The target is a DUF2293 domain-containing protein from Hyphomicrobiales.

Target sequence: MARFSARAIEKHIRKKHPGCPDHAIAFFVKEMVDRDWSDATLGKAVGITMQTTLRHTTTDYDQLLLVGVERKEALRRVQPKIDAYLGSWKTQPRQPLDEEPLKATENT

Starting minibinder sequence: NPAKKKLSPKALRFYAGLMLERLKNGHITAAEAAADVAEAEALEGENGELYRKIAASTDAESFETYAKEFKKLQ

A model of the two together, with the target as the first chain:
Amino acid sequence: MARFSARAIEKHIRKKHPGCPDHAIAFFVKEMVDRDWSDATLGKAVGITMQTTLRHTTTDYDQLLLVGVERKEALRRVQPKIDAYLGSWKTQPRQPLDEEPLKATENT
Amino acid sequence: NPAKKKLSPKALRFYAGLMLERLKNGHITAAEAAADVAEAEALEGENGELYRKIAASTDAESFETYAKEFKKLQ
Repeated sequence: MARFSARAIEKHIRKKHPGCPDHAIAFFVKEMVDRDWSDATLGKAVGITMQTTLRHTTTDYDQLLLVGVERKEALRRVQPKIDAYLGSWKTQPRQPLDEEPLKATENT
Repeated sequence: NPAKKKLSPKALRFYAGLMLERLKNGHITAAEAAADVAEAEALEGENGELYRKIAASTDAESFETYAKEFKKLQ
């Protein structure tokens, strides 16, 4: 049986996802501390938790399944939005010298 | 899109927190946040009302106040 401490989870998230908001960190920690992670490293457990949470809270994944879209296809359709959220947590600064005229717009 | 997700109170609080951070960071405007609140009006009762207050919050003190109220409805 492998359980991760709240402190270990928080430290990992802050290191690997430095732009992750404090309220989201608290949410992920609470989701993880009472679960058995015997078959996962801490990094894998955090990744699974983040992917699953974002998929069900920020995308139409569940609606796609409800209308009969095959699971692998539904996963493929919603992954770009999940990746956009995770990418925003990398805290990458804009590069002033290399700024492109095409600006990404956020989708909600 | 007329189809709206029904989120549990826990999931709704998580999503509202993401929207508040985007507003604080300037990634969305107050008008865009207000549009999201209008979509949340399909949510039932006190959860929908409190979600709108959280989404309209512009500072950490207001956010914490409404988030605490939302937590009490759990």

All structures and binding effects described here are predicted by computation, not measured in a laboratory.

Q: The starting design is the first baseline. Its Leu18, in helix 1, rests against the target's His23 and Tyr85 and makes a backbone hydrogen bond to His23. True or false: Leu18Trp changes predicted binding very little.

A: False; predicted binding deteriorates. The mutant has no reliable placement on the target, so its contacts are unknown. Tryptophan's double ring may be too bulky for the space leucine fills.

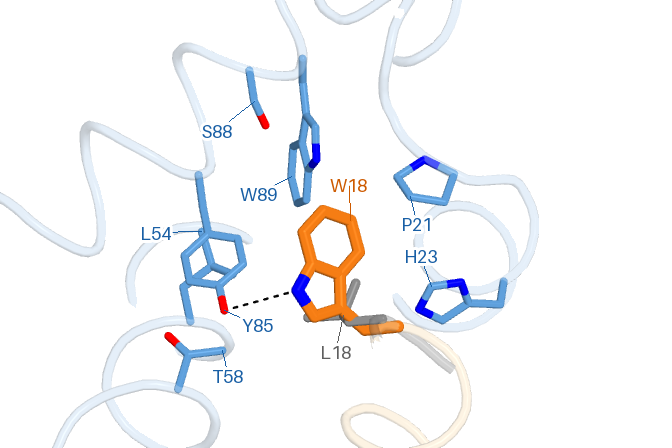
Leu18Trp, with the old side chain in gray, the new one in orange and target residues, including His23, Tyr85 and Trp89, in blue. Only one of the repeated predictions is pictured each time, with dashes for its possible hydrogen bonds; the text goes by what most predictions agree on, which may be fewer bonds.

Q: The binder's Glu21, in helix 1, lies against the target's Pro21. What is the verdict on Glu21Lys?

A: Neutral, as modelled, and the baseline stays. Lys21 only grazes Pro21, while the binder shifts and brings its Lys71 against the target's His23. The sign of the charge at position 21 seems to matter little.

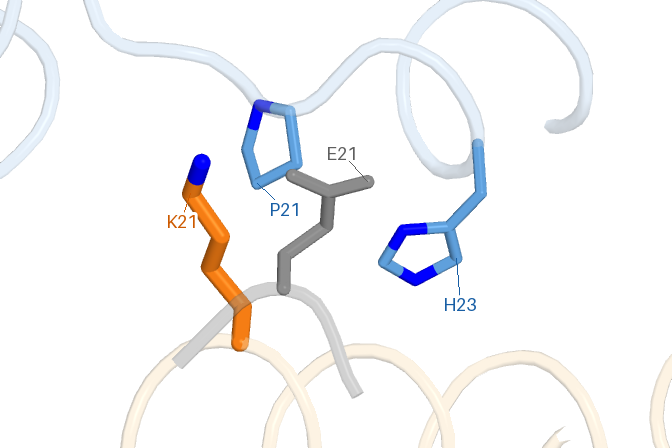
Glu21Lys beside the target's Pro21 and His23.

Q: Leu7, in a binder loop, lightly brushes the target's His56 and Thr57. Is predicted binding worse or better with Leu7Phe?

A: Worse. No dependable bound structure emerges. A light contact need not mean there is spare room, and a rigid aromatic ring may fit poorly here.

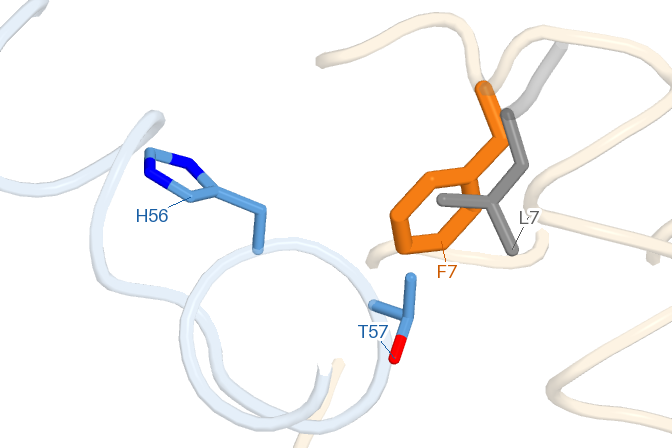
Leu7Phe with the target's His56 and Thr57.

Q: In binder helix 1, Phe14 nestles among the target's Ala24, Phe27, Phe28, Thr53 and Thr57, with a backbone hydrogen bond to His23, while Glu21 meets the target's Pro21. Is Phe14Asn/Glu21Asp an improvement or a regression?

A: A regression in predicted binding, with the docking left uncertain. Small, polar asparagine would probably leave a largely hydrophobic patch unfilled, although the effects of the two changes cannot be separated.

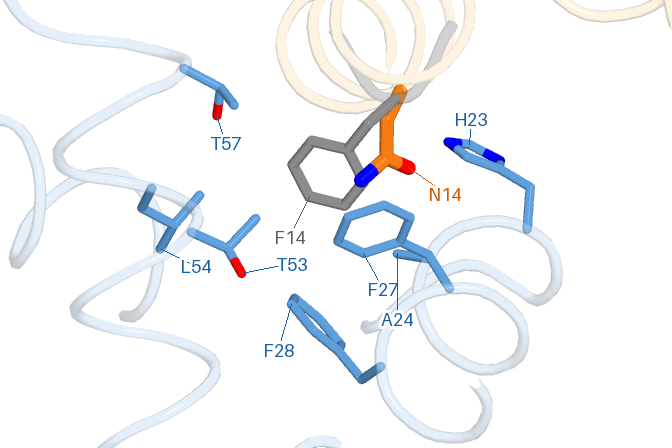
Phe14Asn amid the target's Ala24, Phe27, Phe28, Thr53 and Thr57.

Q: Leu18Phe puts an aromatic ring in place of the binder leucine that touches the target's His23 and Tyr85. If built, would this mutant bind better than the baseline?

A: Probably not; it is predicted to fall short. Its contacts cannot be assigned with confidence. Since tryptophan also does worse, the site appears to prefer leucine's smaller, aliphatic shape to a ring.

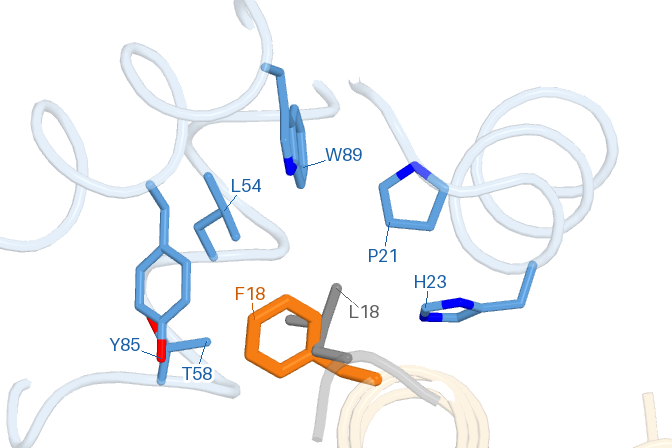
Leu18Phe near the target's His23, Leu54, Tyr85 and Trp89.

Q: Arg22, in binder helix 1, leans on the target's Glu106. True or false: relative to the baseline, Arg22Asn would favor binding.

A: False; it is expected to disfavor binding. The modelled complex is unreliable, but short, neutral asparagine plausibly lacks the reach and positive charge that suit arginine to an acidic neighbor.

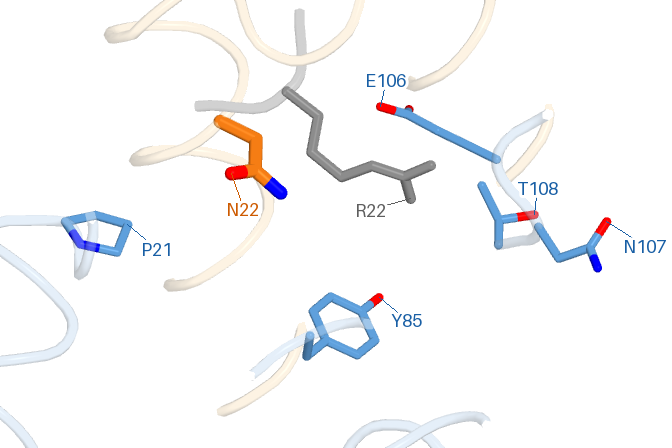
Arg22Asn, laid onto the baseline's pose, with the target's Pro21, Tyr85 and Glu106.

Q: Glu21Leu makes the binder side chain next to the target's Pro21 hydrophobic. True or false: this changes predicted binding very little.

A: False; predicted binding deteriorates, and the binder finds no well-defined position. Given that lysine is tolerated, this site may need a long side chain with a polar tip that can remain in water.

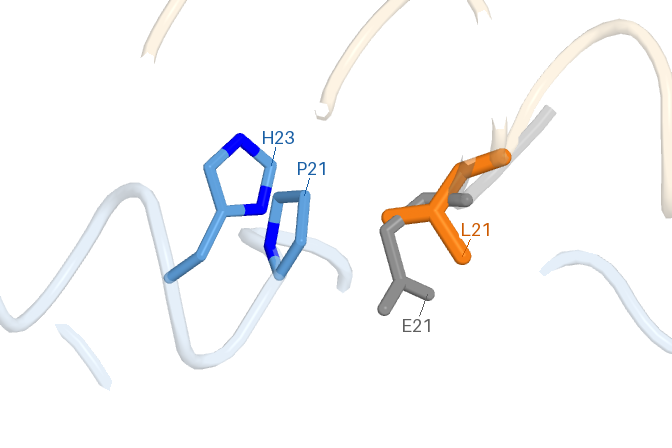
Glu21Leu next to the target's Pro21 and His23.

Q: The binder's loop residue Lys5 touches the target's Thr59 and hydrogen-bonds to its backbone. Tyr51, in binder helix 3, has no lasting target contact. What is the verdict on Lys5Arg/Tyr51Gln?

A: Beneficial for predicted binding, and this mutant becomes the baseline. Arg5 hydrogen-bonds to the backbone of the target's Thr57 instead, while Gln51 stays out of the interface. The binder shifts, setting its Tyr15 against the target's Thr57 and its Arg22 against the target's Tyr85. Arginine's broad, hydrogen-donating tip may suit the exposed backbone, but neither change is tested alone, so the credit belongs to the pair.

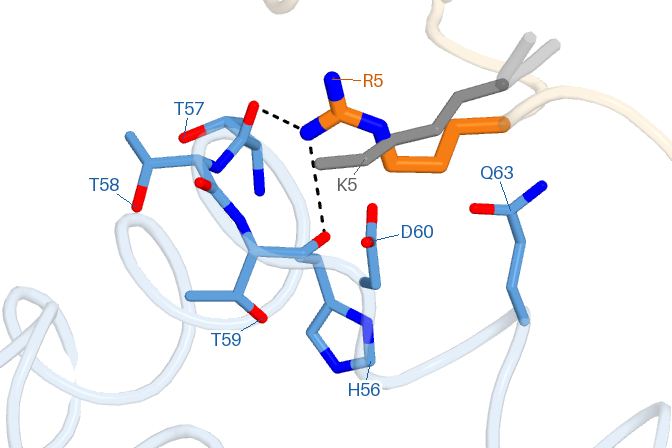
Lys5Arg with the target's Thr57, Thr58, Thr59 and Asp60.

Q: Lys10, in binder helix 1, lies along the target's Phe27 and forms a salt bridge with its Glu31. Is predicted binding worse or better with Lys10Leu?

A: Much worse, with no trustworthy bound arrangement. Lysine offers both a hydrocarbon stem for the ring and a positive tip for the acid. Leucine cannot supply the charge, which likely contributes to the loss.

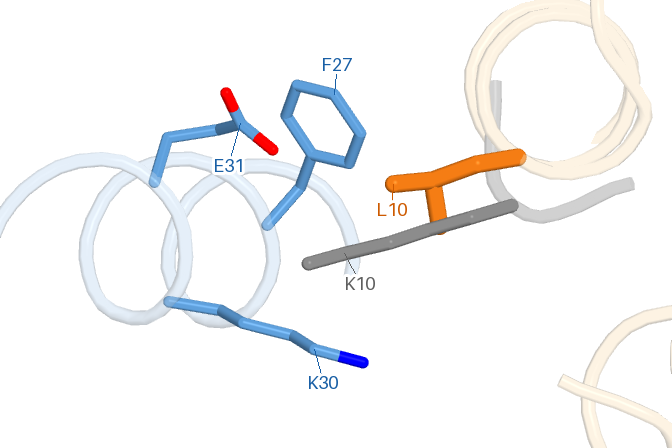
Lys10Leu alongside the target's Phe27, Lys30 and Glu31.

Q: The binder's Phe14 keeps its earlier contacts around the target's Phe27 and Phe28 and now also touches the target's Leu54. Is Phe14Tyr an improvement or a regression over the baseline?

A: A large regression in computed binding. The mutant cannot be placed with confidence. Tyrosine adds only a hydroxyl, but in a snug hydrophobic pocket that group may clash, or lose its water without finding a hydrogen-bond partner.

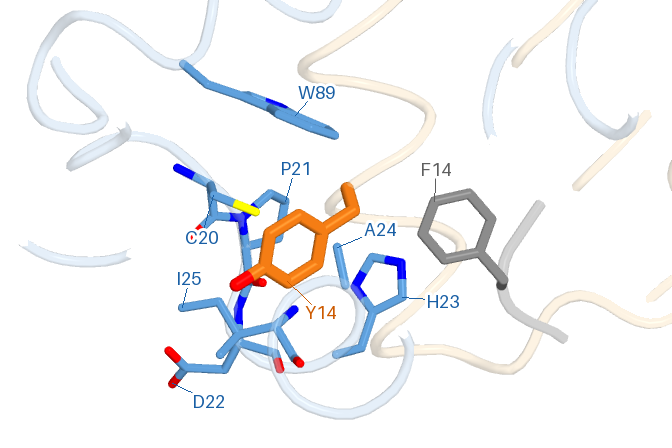
Phe14Tyr, laid onto the baseline's pose, near the target's Pro21, His23, Ala24 and Trp89.

Q: Phe14Ile/Leu18Thr alters both that binder phenylalanine and the leucine resting on the target's Tyr85, each of which makes a backbone hydrogen bond to the target's His23. If built, would this mutant beat the baseline?

A: Probably not; its predicted binding falls far short, and its interface is unresolved. Both new side chains are smaller and branch close to the backbone, which could leave gaps and strain helix 1. Either change, or both, could be responsible.

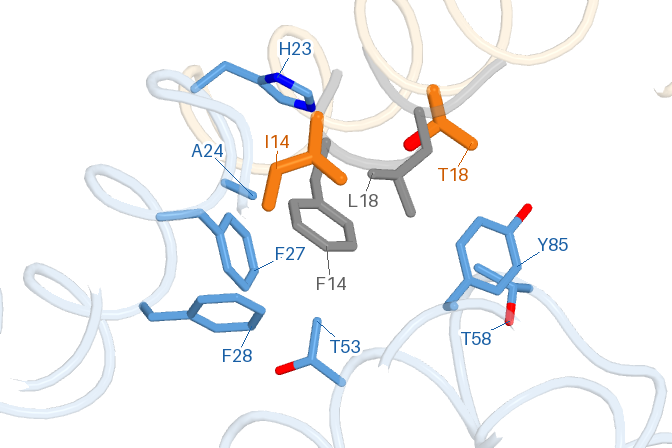
Phe14Ile/Leu18Thr, laid onto the baseline's pose, with the target's His23, Phe27, Phe28 and Tyr85.

Q: The binder's Lys10 engages both Phe27 and Glu31 of the target. True or false: relative to the baseline, Lys10Tyr would favor binding.

A: False; it is predicted to disfavor binding. Tyr10 still meets Phe27, but the salt bridge is gone. The binder's Arg5 also loses its hydrogen bond to the target's Thr57, though its Lys71 gains contact with the target's His23. Together with the leucine result, this suggests that packing alone cannot replace the charge pair.

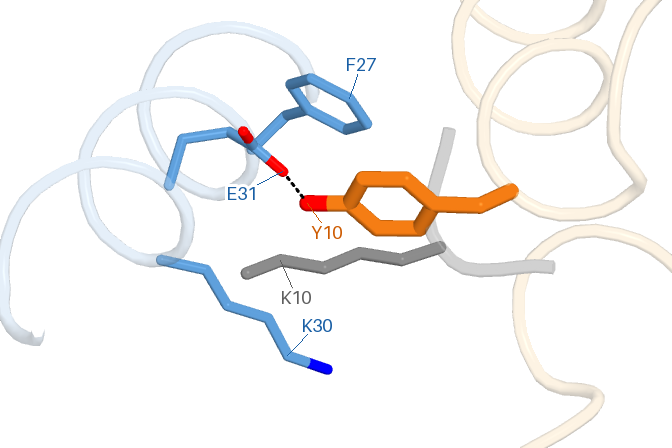
Lys10Tyr beside the target's Phe27, Lys30 and Glu31.

Q: Gly17, in binder helix 1, just skims the target's His23. True or false: Gly17Asn changes predicted binding very little.

A: False; predicted binding deteriorates, and no clear binding mode remains. Having no side chain, glycine probably lets the helix approach His23 more closely than asparagine would allow.

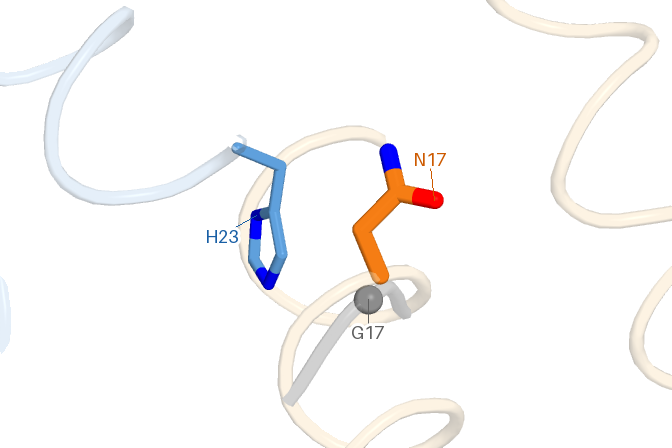
Gly17Asn next to the target's His23.

Q: The binder's loop residue Leu7 makes only glancing contact with the target's His56 and Thr57. What is the verdict on Leu7His?

A: Strongly detrimental to modelled binding, with no convincing docked structure. Leucine's sparse contacts do not explain so large an effect. As phenylalanine also does worse, leucine's particular shape may help position the loop.

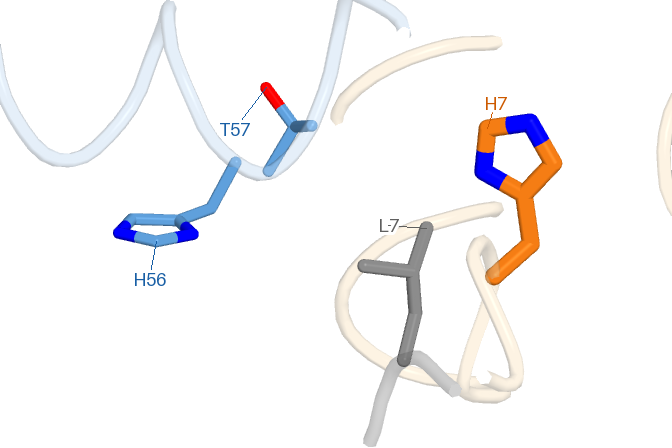
Leu7His with the target's His56 and Thr57.

Q: Leu7Val/Arg13Met shortens that same binder leucine, near the target's His56 and Thr57, and replaces a helix 1 arginine that has no persistent target contact. Is predicted binding worse or better?

A: Far worse. The complex is too uncertain to read, and the baseline's contacts offer little explanation. The result fits a preference for leucine at position 7, but the loss of Arg13 could matter as well.

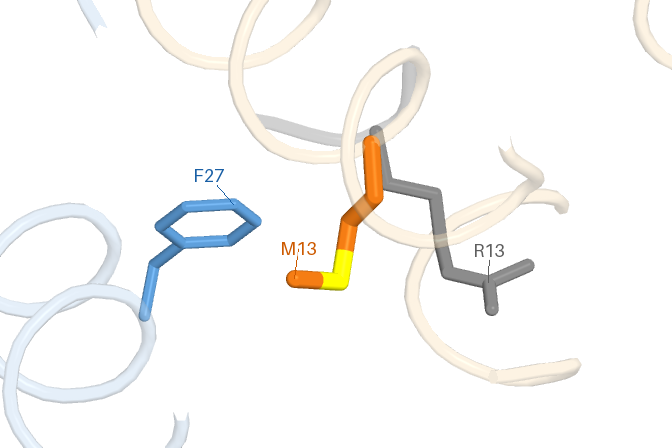
Arg13Met with the target's Phe27.

Q: Tyr15, in binder helix 1, presses against the target's Thr57 and Thr58. Is Tyr15Leu an improvement or a regression over the baseline?

A: A large improvement in predicted binding, and the change is carried forward. Leu15 touches those threonines only lightly, but the binder's Arg5 gains a hydrogen bond to the backbone of the target's Thr58 and settles against Thr58 and Thr59. The smaller side chain likely gives the arginine room, so a residue can help by letting a neighbor fit better.

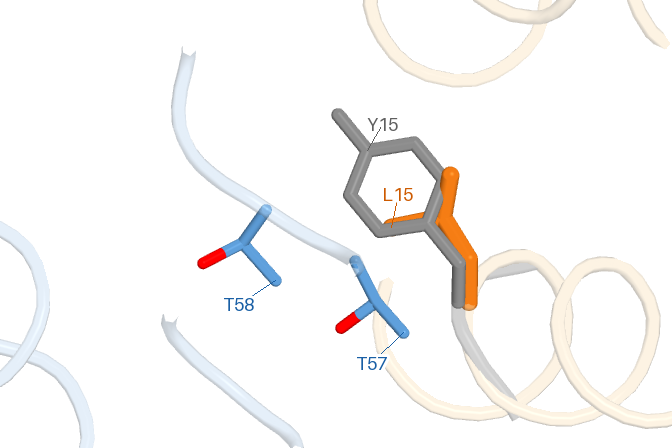
Tyr15Leu beside the target's Thr57 and Thr58.

Q: The binder's loop residue Lys4 makes a backbone hydrogen bond to the target's Gln63. If the Lys4Glu mutant were built, would it beat the baseline?

A: Probably not; it is expected to bind far more weakly. Glu4 hardly reaches Gln63, and the binder's Leu7 loses its packing against the target's Thr57. Because the lost hydrogen bond uses the backbone, the effect is probably indirect: a negative charge may displace the loop, perhaps through repulsion from the target's Asp60.

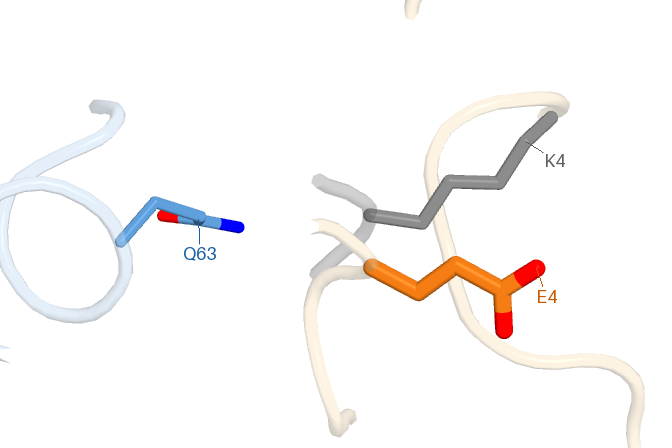
Lys4Glu near the target's Gln63.

Q: Lys71, in binder helix 4, has no consistent contact with the target in the baseline. True or false: Lys71Met would favor binding.

A: True, by prediction, and this mutant becomes the baseline. Met71 rests against the target's His23, which lysine reaches only in some mutants. A flexible, uncharged side chain probably lies more readily on the histidine ring than one whose tip needs water.

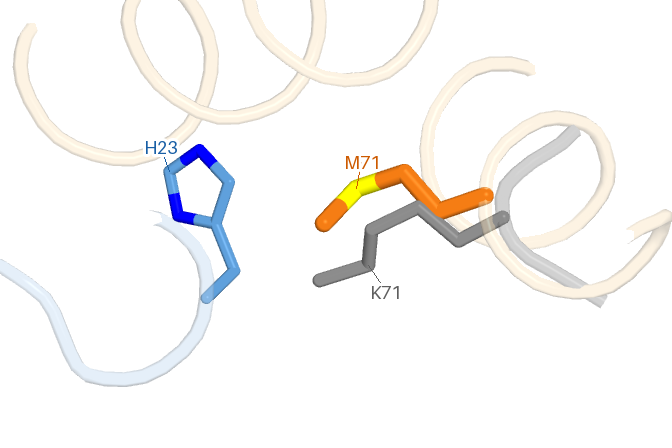
Lys71Met with the target's His23.

Q: Ala3, in the binder's opening loop, is in faint contact with the target's Gln63. True or false: Ala3Glu changes predicted binding very little.

A: True, so the baseline keeps alanine. Glu3 takes over the backbone hydrogen bond to Gln63 from the binder's Lys4, and Arg5 loses a salt bridge with the target's Asp60. The rearranged loop seems to serve about equally well.

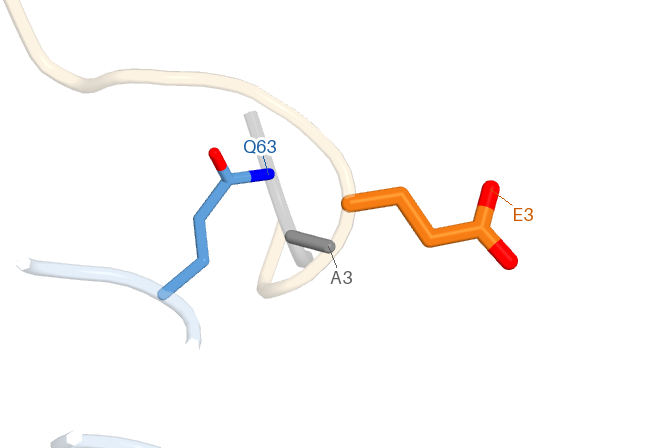
Ala3Glu beside the target's Gln63.

The best design of the series carries Lys5Arg/Tyr15Leu/Tyr51Gln/Lys71Met. It is predicted to bind far better than the starting design, and its interface is modelled with confidence.

Final sequence: NPAKRKLSPKALRFLAGLMLERLKNGHITAAEAAADVAEAEALEGENGELQRKIAASTDAESFETYAKEFMKLQ

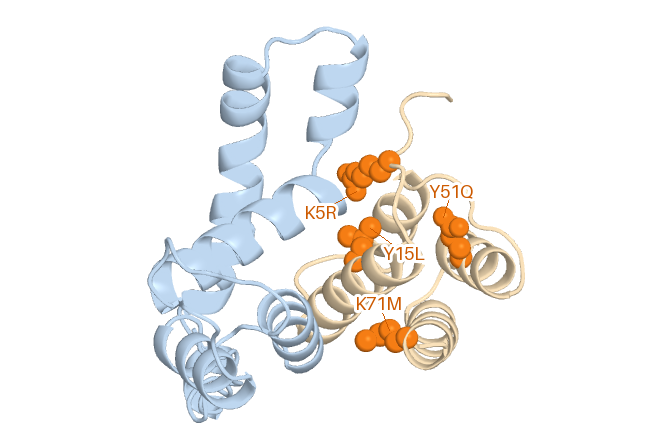
The whole final complex, with the target in pale blue, the binder in pale orange and the side chains that differ from the start as orange spheres.

For this target, the predictions favor an interface built on binder helix 1. Phe14 fills the pocket formed by the target's Ala24, Phe27, Phe28, Thr53, Leu54 and Thr57, and Leu18 lies against the target's His23 and Tyr85. Long, positive side chains flank this core: Lys10 meets the target's Phe27 and Glu31, and Arg22 both touches and hydrogen-bonds to the target's Tyr85. The same helix does best with leucine rather than tyrosine at 15, glycine at 17, and a long side chain of either charge at 21.

Outside that helix, the favored design uses Arg5 to hydrogen-bond to the backbone of the target's Thr57, Thr58 and Thr59 and to pair with its Asp60. It keeps Lys4 and Leu7 in the same binder loop and places Met71 against the target's His23.

The predictions argue against aromatic rings at binder positions 7 and 18, a hydroxyl on the ring at 14, asparagine at 17 or 22, leucine at 21, glutamate at 4, and loss of the positive charge at 10. Overall, they favor closely sized hydrophobic side chains at the center, with positive charges placed to meet the target's acidic residues and exposed backbone.